# Substitutions in a nanobody designed against a *Parabacteroides* protein

The target was a phage integrase SAM-like domain-containing protein from *Parabacteroides*.

Target sequence: MMDIEFKQIYPPLRDCVNRLIERKIQAGRDRTAANYRSAWNKFVAYKGRKVRELTIADLTAGLVQEFVMWLLQDKKSRNDELSPGSQDFYLRNLKAIYNNIKKDLHYHDPAGNPFEGLHITVPSTRKRALPERDIKRLARLRPV

Starting nanobody, numbered sequentially like the target: EVQLVESGGGLVQAGGSLRLSCVASGIDISTTQMAWYRQPPGNERDWVATIRGKQTVYADSVKGRFTVSRDNAKNTLYLQMNSLEPEDTATYYCWDRTNDIWGQGTLVTVSS

Predicted starting complex, target first:
Amino acid sequence: MMDIEFKQIYPPLRDCVNRLIERKIQAGRDRTAANYRSAWNKFVAYKGRKVRELTIADLTAGLVQEFVMWLLQDKKSRNDELSPGSQDFYLRNLKAIYNNIKKDLHYHDPAGNPFEGLHITVPSTRKRALPERDIKRLARLRPV
Amino acid sequence: EVQLVESGGGLVQAGGSLRLSCVASGIDISTTQMAWYRQPPGNERDWVATIRGKQTVYADSVKGRFTVSRDNAKNTLYLQMNSLEPEDTATYYCWDRTNDIWGQGTLVTVSS
Repeated sequence: MMDIEFKQIYPPLRDCVNRLIERKIQAGRDRTAANYRSAWNKFVAYKGRKVRELTIADLTAGLVQEFVMWLLQDKKSRNDELSPGSQDFYLRNLKAIYNNIKKDLHYHDPAGNPFEGLHITVPSTRKRALPERDIKRLARLRPV
Repeated sequence: EVQLVESGGGLVQAGGSLRLSCVASGIDISTTQMAWYRQPPGNERDWVATIRGKQTVYADSVKGRFTVSRDNAKNTLYLQMNSLEPEDTATYYCWDRTNDIWGQGTLVTVSS
């Protein structure tokens, strides 16, 4: 008798991210929520409308590496100075988002955490900060 | 050619129930991943529920009130909606994730 392989289904990643961000806002964590929204929106810019089809299971090491390569080669980044600190900001916050959603869903990454093997060289001289009004505005932005 | 046709929408009072149907042709829905989405007036499309085989997952806003099911003999996907609230007012769509095909939608209006 042949075993039938069953794939676990998950909510859309976008919905999980939106729920997480709302949870941070409701807990009074506006800066965290704004940081998560900013990093998620950057990922949406990379993935386009196909982002709506993704679940947590689609965030593989391969997809994350593609996003890293996209960040390095994005035309807007080449025309604007995009520091290594900005890349680190996006990846750190996406990793935090992933870990929260993994916990929420009890998801077991079959090939390990896709963010654990990433090494981004970050200059130690400056850190990016957002004005308070931009933090609150970004935290309430809806994804595309 | 794959087609999905939703039906069963209408006007219902808060607290009421409706069952939506999505009749599929050109595919066997027993082997695909299907979902319900809804688009409230003036808003973007929101996820409601997903089904594949016997597995289901629901949006928090509908969990406990809505049930997705399938009749393989009729090749039809259902959404049973109970304890309806005015914020459930939307056009409801079925989506075949495997083939990326959407139905035309059916309007549900929940009055207070």

All structures were generated by modelling, and their effects on binding were computed rather than measured.

## Step 1: p.Trp95Glu

The p.Trp95Glu variant was expected to bind more weakly than the starting design, which remained the current lead. Trp95 in CDR3 had rested against target Glu53, whereas the variant had no reliable binding geometry. Glutamate probably sacrificed packing while bringing two negative charges together.

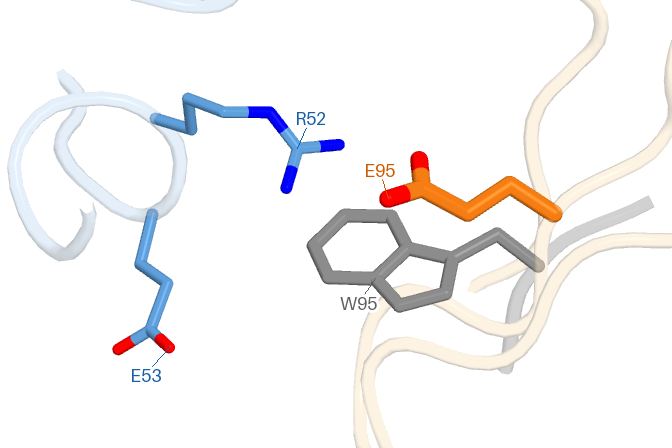
Close-up of p.Trp95Glu near target Arg52 and Glu53, with the old side chain gray, the new one orange and target residues blue. These views use one predicted model apiece and draw its polar contacts as dashes; some don't hold up in repeat predictions, and the text doesn't count them.

## Step 2: p.Thr31Leu

With p.Thr31Leu, the binder was predicted to bind better, and it became the current lead. Thr31 in CDR1 had made no consistent contact, but leucine grazed target Ile4 and Phe6. Binder Arg52 also gained packing against Phe6, and binder Gln55 a hydrogen bond to its backbone. The longer hydrophobic side chain may have helped to settle this target segment.

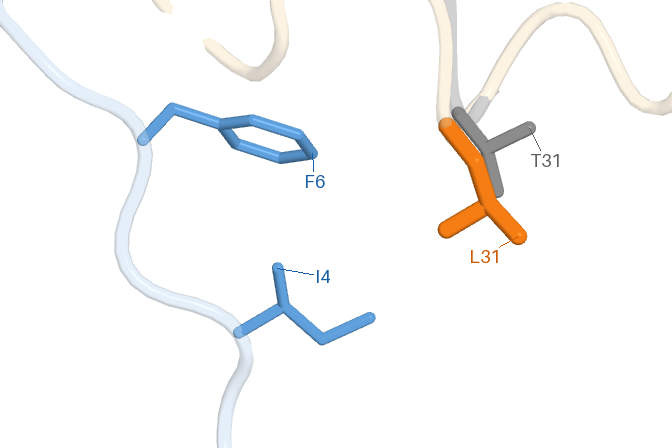
The p.Thr31Leu substitution beside target Ile4 and Phe6.

## Step 3: p.Gly53Val

Introducing p.Gly53Val decreased predicted affinity. In CDR2, glycine had brushed target Phe6, while valine brushed Glu5 instead. Binder Arg52 gained a hydrogen bond to the backbone of target Lys7, but both it and Gln55 lost their Phe6 contacts, and binder Arg45 approached the like-charged target Arg52. The branched side chain may have disturbed the loop's fit.

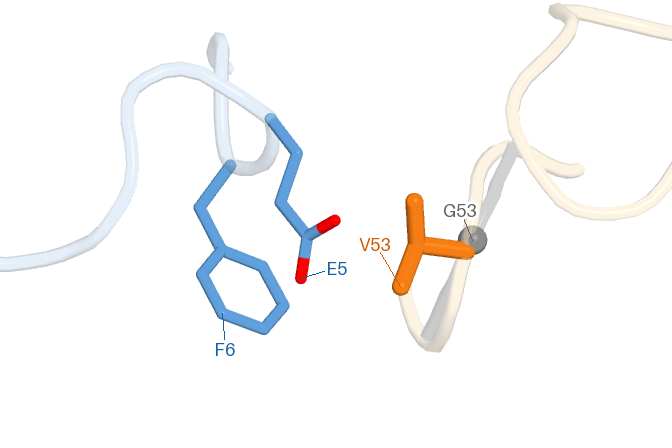
The p.Gly53Val substitution with target Glu5 and Phe6.

## Step 4: p.Val57Phe

Computationally, the binder carrying p.Val57Phe compared very unfavorably with the current lead. Val57 in CDR2 had packed against target Ile9, and the variant could not be placed with confidence. A rigid aromatic ring was perhaps too bulky here.

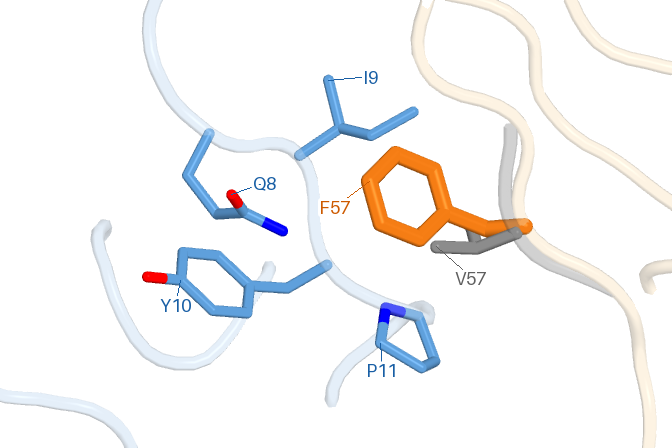
The p.Val57Phe variant overlaid on the earlier pose, with target Gln8, Ile9, Tyr10 and Pro11.

## Step 5: p.Leu31Glu

Predicted affinity diminished with p.Leu31Glu. The light CDR1 contacts with target Ile4 and Phe6 disappeared, as did the packing of binder Arg52 on Phe6. Like threonine before it, glutamate found no stable partner, suggesting that this patch preferred a hydrophobic neighbor.

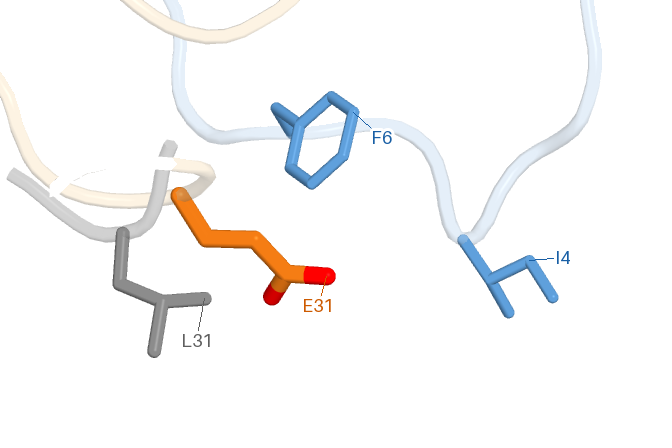
The p.Leu31Glu substitution near target Ile4 and Phe6.

## Step 6: p.Gln55Met

The p.Gln55Met variant was expected to bind far more weakly than the current lead. Gln55 in CDR2 had hydrogen-bonded to the backbone of target Phe6, Lys7 and Ile9 and packed against Gln8 and Ile9. Methionine is similar in length but lacks the amide, which may explain why no dependable pose emerged.

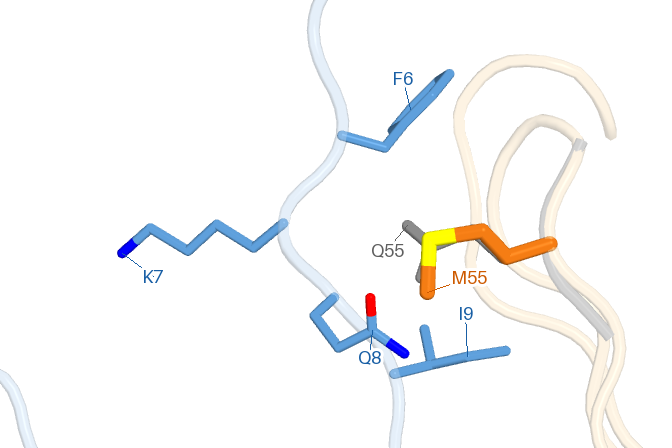
The p.Gln55Met variant superimposed on the earlier pose, beside target Phe6, Lys7, Gln8 and Ile9.

## Step 7: p.Ile51Phe

With p.Ile51Phe in place, modelled binding was much worse. Ile51 in CDR2 had only skimmed target Ile9, yet the variant's placement became uncertain. So marginal a contact did not explain the loss, although the ring may have distorted the nanobody's own packing.

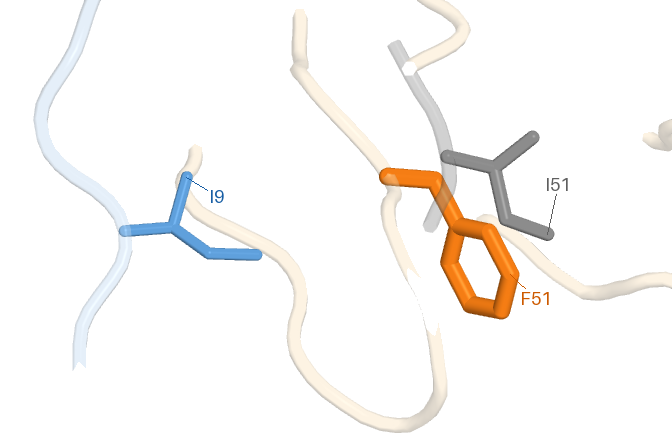
The p.Ile51Phe substitution near target Ile9.

## Step 8: p.Arg52Tyr

Introducing p.Arg52Tyr into the binder increased predicted affinity, giving a new current lead. This CDR2 arginine had packed against target Phe6 and Ile9. Tyrosine kept both contacts and added Lys7, while binder Gln33 gained packing on Ile9. A flat, uncharged ring probably suited these hydrophobic residues and avoided placing positive charge beside the lysine.

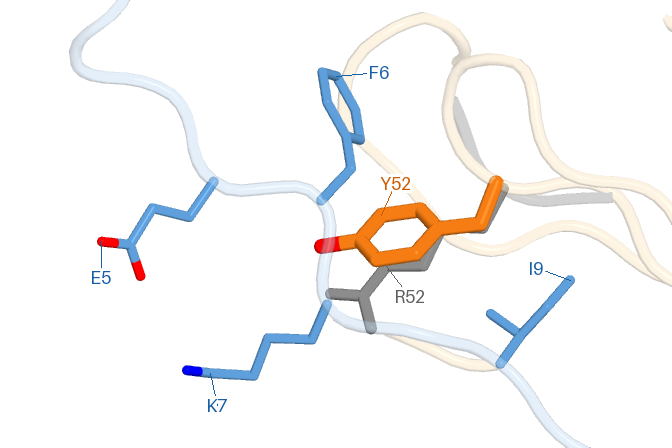
The p.Arg52Tyr substitution with target Glu5, Phe6, Lys7 and Ile9.

## Step 9: p.Arg97Tyr

In the calculations, p.Arg97Tyr fell far behind the current lead. Arg97 in CDR3 had formed a salt bridge with target Asp58 and a hydrogen bond to the backbone of target Glu53. The variant lacked a trustworthy pose, presumably because neutral tyrosine could not replace a cationic anchor on this acidic surface.

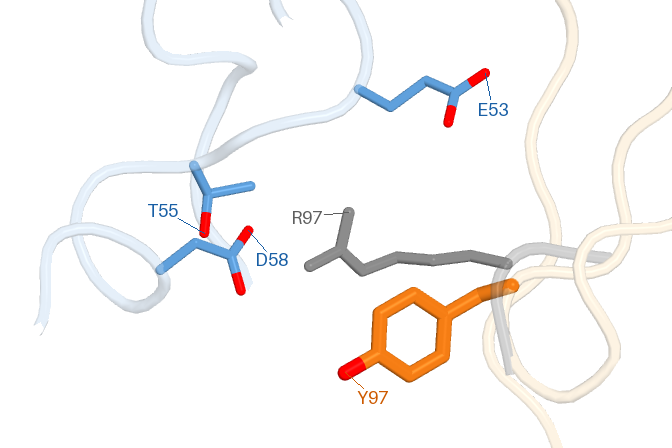
The p.Arg97Tyr variant overlaid on the earlier pose, with target Glu53, Thr55 and Asp58.

## Step 10: p.Val57Leu

Predicted affinity improved with p.Val57Leu, which was carried forward. Valine had reached only target Ile9, whereas leucine also packed against Tyr10 and Pro11. Its extra carbon apparently extended CDR2 along this loop without the bulk of phenylalanine.

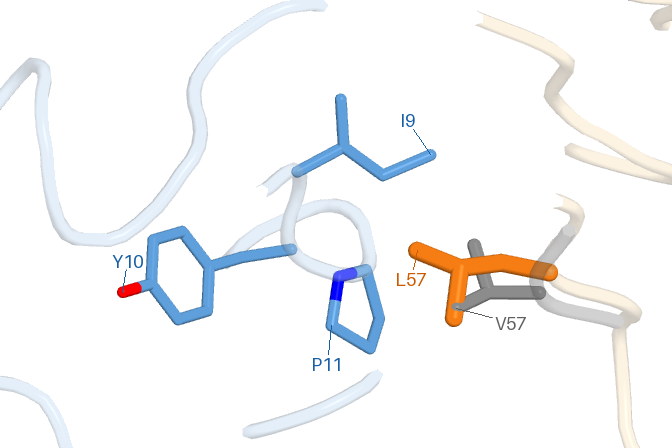
The p.Val57Leu substitution alongside target Ile9, Tyr10 and Pro11.

## Step 11: p.Tyr52Val

One would have expected the p.Tyr52Val variant to bind much more weakly than the current lead. Binder Tyr52 had spanned target Phe6, Lys7 and Ile9, and without it no convincing arrangement was found. Although hydrophobic, valine was probably too short to cover the surface reached by tyrosine or arginine.

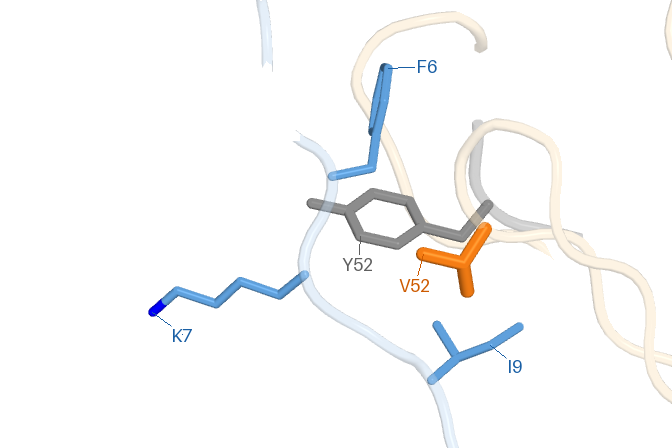
The p.Tyr52Val variant superimposed on the earlier pose, near target Phe6, Lys7 and Ile9.

## Step 12: p.Gln33Met

With p.Gln33Met, the binder was predicted to bind far worse. Gln33 in CDR1 had lain against target Ile9, while the variant had no well-defined pose. The contacts offered little explanation, since methionine would ordinarily suit an isoleucine neighbor.

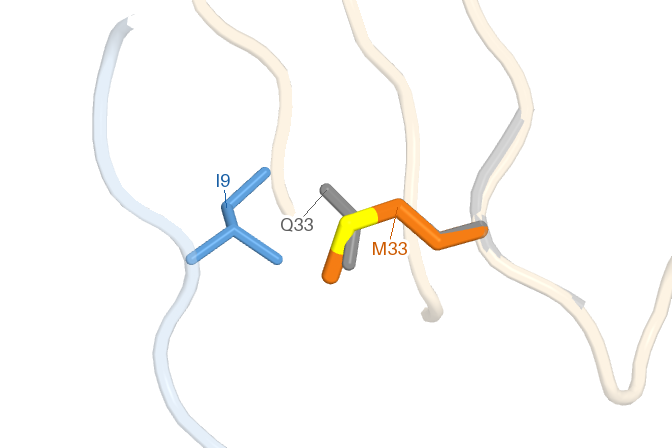
The p.Gln33Met variant overlaid on the earlier pose, beside target Ile9.

## Step 13: p.Tyr52Trp

Introducing p.Tyr52Trp sharply decreased predicted affinity. The packing of binder Tyr52 on target Phe6, Lys7 and Ile9 gave way to an uncertain placement. Aromatic character alone thus seemed insufficient, and the fused rings may have been too wide for a site that accepted tyrosine and flexible arginine.

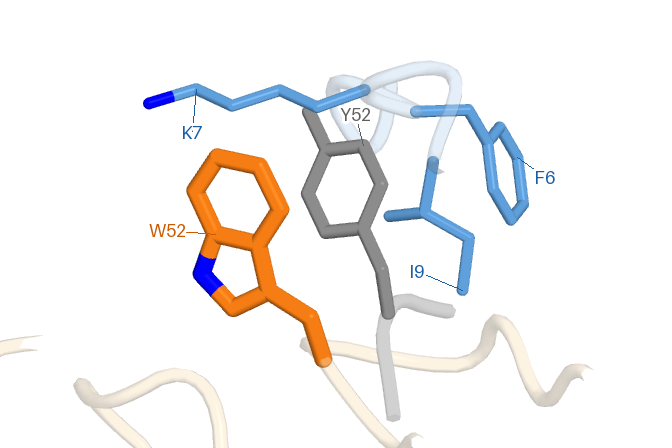
The p.Tyr52Trp substitution with target Phe6, Lys7 and Ile9.

## Step 14: p.Gln55Val

Computationally, p.Gln55Val performed much worse than the current lead. In that design, binder Gln55 hydrogen-bonded to the backbone of target Lys7 and Ile9 and packed against Gln8 and Ile9. Valine yielded no reliable complex and, like methionine, lacked the amide that probably secured this loop.

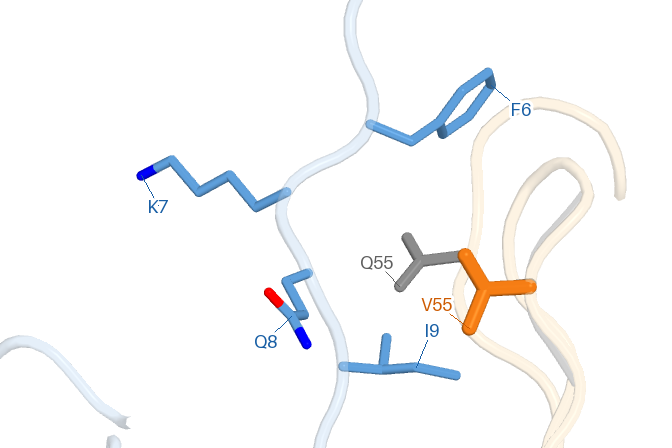
The p.Gln55Val variant superimposed on the earlier pose, with target Phe6, Lys7, Gln8 and Ile9.

## Step 15: p.Gln55Tyr

Predicted affinity fell steeply with p.Gln55Tyr. The binder adopted a different pose, in which tyrosine lay against target Pro11 and Pro12 instead of bonding to the Lys7 and Ile9 backbone. A hydroxyl on a bulky ring apparently could not reproduce the amide's geometry.

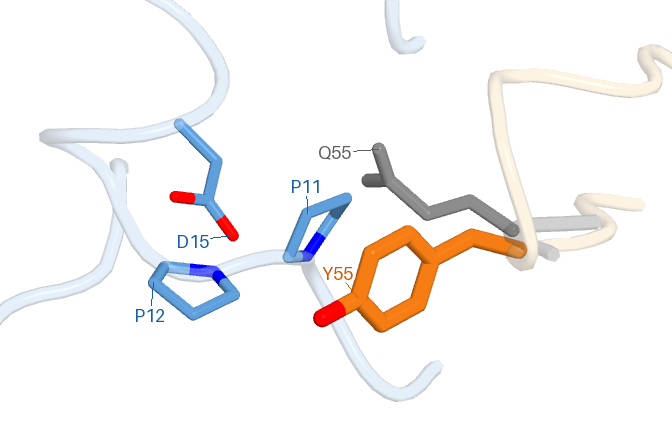
The p.Gln55Tyr substitution, with the old binder overlaid on the new pose near target Pro11, Pro12 and Asp15.

## Step 16: p.Leu57Gln

The p.Leu57Gln variant was expected to bind far more weakly than the current lead. Binder Leu57 had covered target Ile9, Tyr10 and Pro11, and the variant could not be positioned reliably. A polar amide was probably a poor match for this largely nonpolar surface.

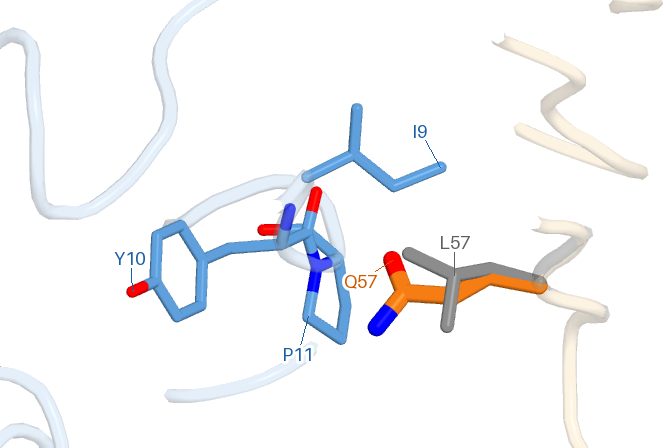
The p.Leu57Gln variant overlaid on the earlier pose, beside target Ile9, Tyr10 and Pro11.

## The final design and the target's preferences

The best design combined p.Thr31Leu, p.Arg52Tyr and p.Val57Leu. It was predicted to bind far better than the starting nanobody, although its interface was modelled with only moderate confidence.

Final sequence: EVQLVESGGGLVQAGGSLRLSCVASGIDISLTQMAWYRQPPGNERDWVATIYGKQTLYADSVKGRFTVSRDNAKNTLYLQMNSLEPEDTATYYCWDRTNDIWGQGTLVTVSS

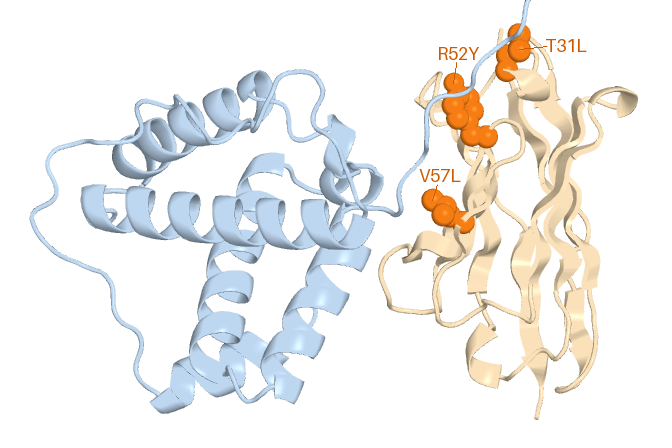
The final complex, with the target pale blue, the binder pale orange and the side chains that differ from the start as orange spheres.

The predictions favored a close fit to the target loop from Phe6 to Pro12, centered on Ile9. In CDR2, this called for tyrosine at position 52, a medium-sized aliphatic residue at 57, preferably leucine, and the glutamine amide at 55 to bond with the target backbone. They also favored keeping binder Gln33, Ile51 and Gly53, along with Leu31, although that leucine was not among the final interface contacts.

At the target's acidic helical patch, the predictions favored binder Trp95 against Glu53 and the positive charge of Arg97 against Asp58. Untested framework contacts also supported the model, including binder Trp47 on target Pro11, Pro12 and Asp15, and salt bridges from binder Asp46 and Asp60 to target Arg14 and Arg19, respectively.

The binder changes disfavored by the predictions were glutamate at 31 or 95, phenylalanine at 51 or 57, a polar amide at 57, an undersized or oversized residue at 52, valine at 53, methionine at 33, and loss of Gln55 or Arg97. Added hydrophobicity appeared to help only where the side chain fitted and key polar contacts survived.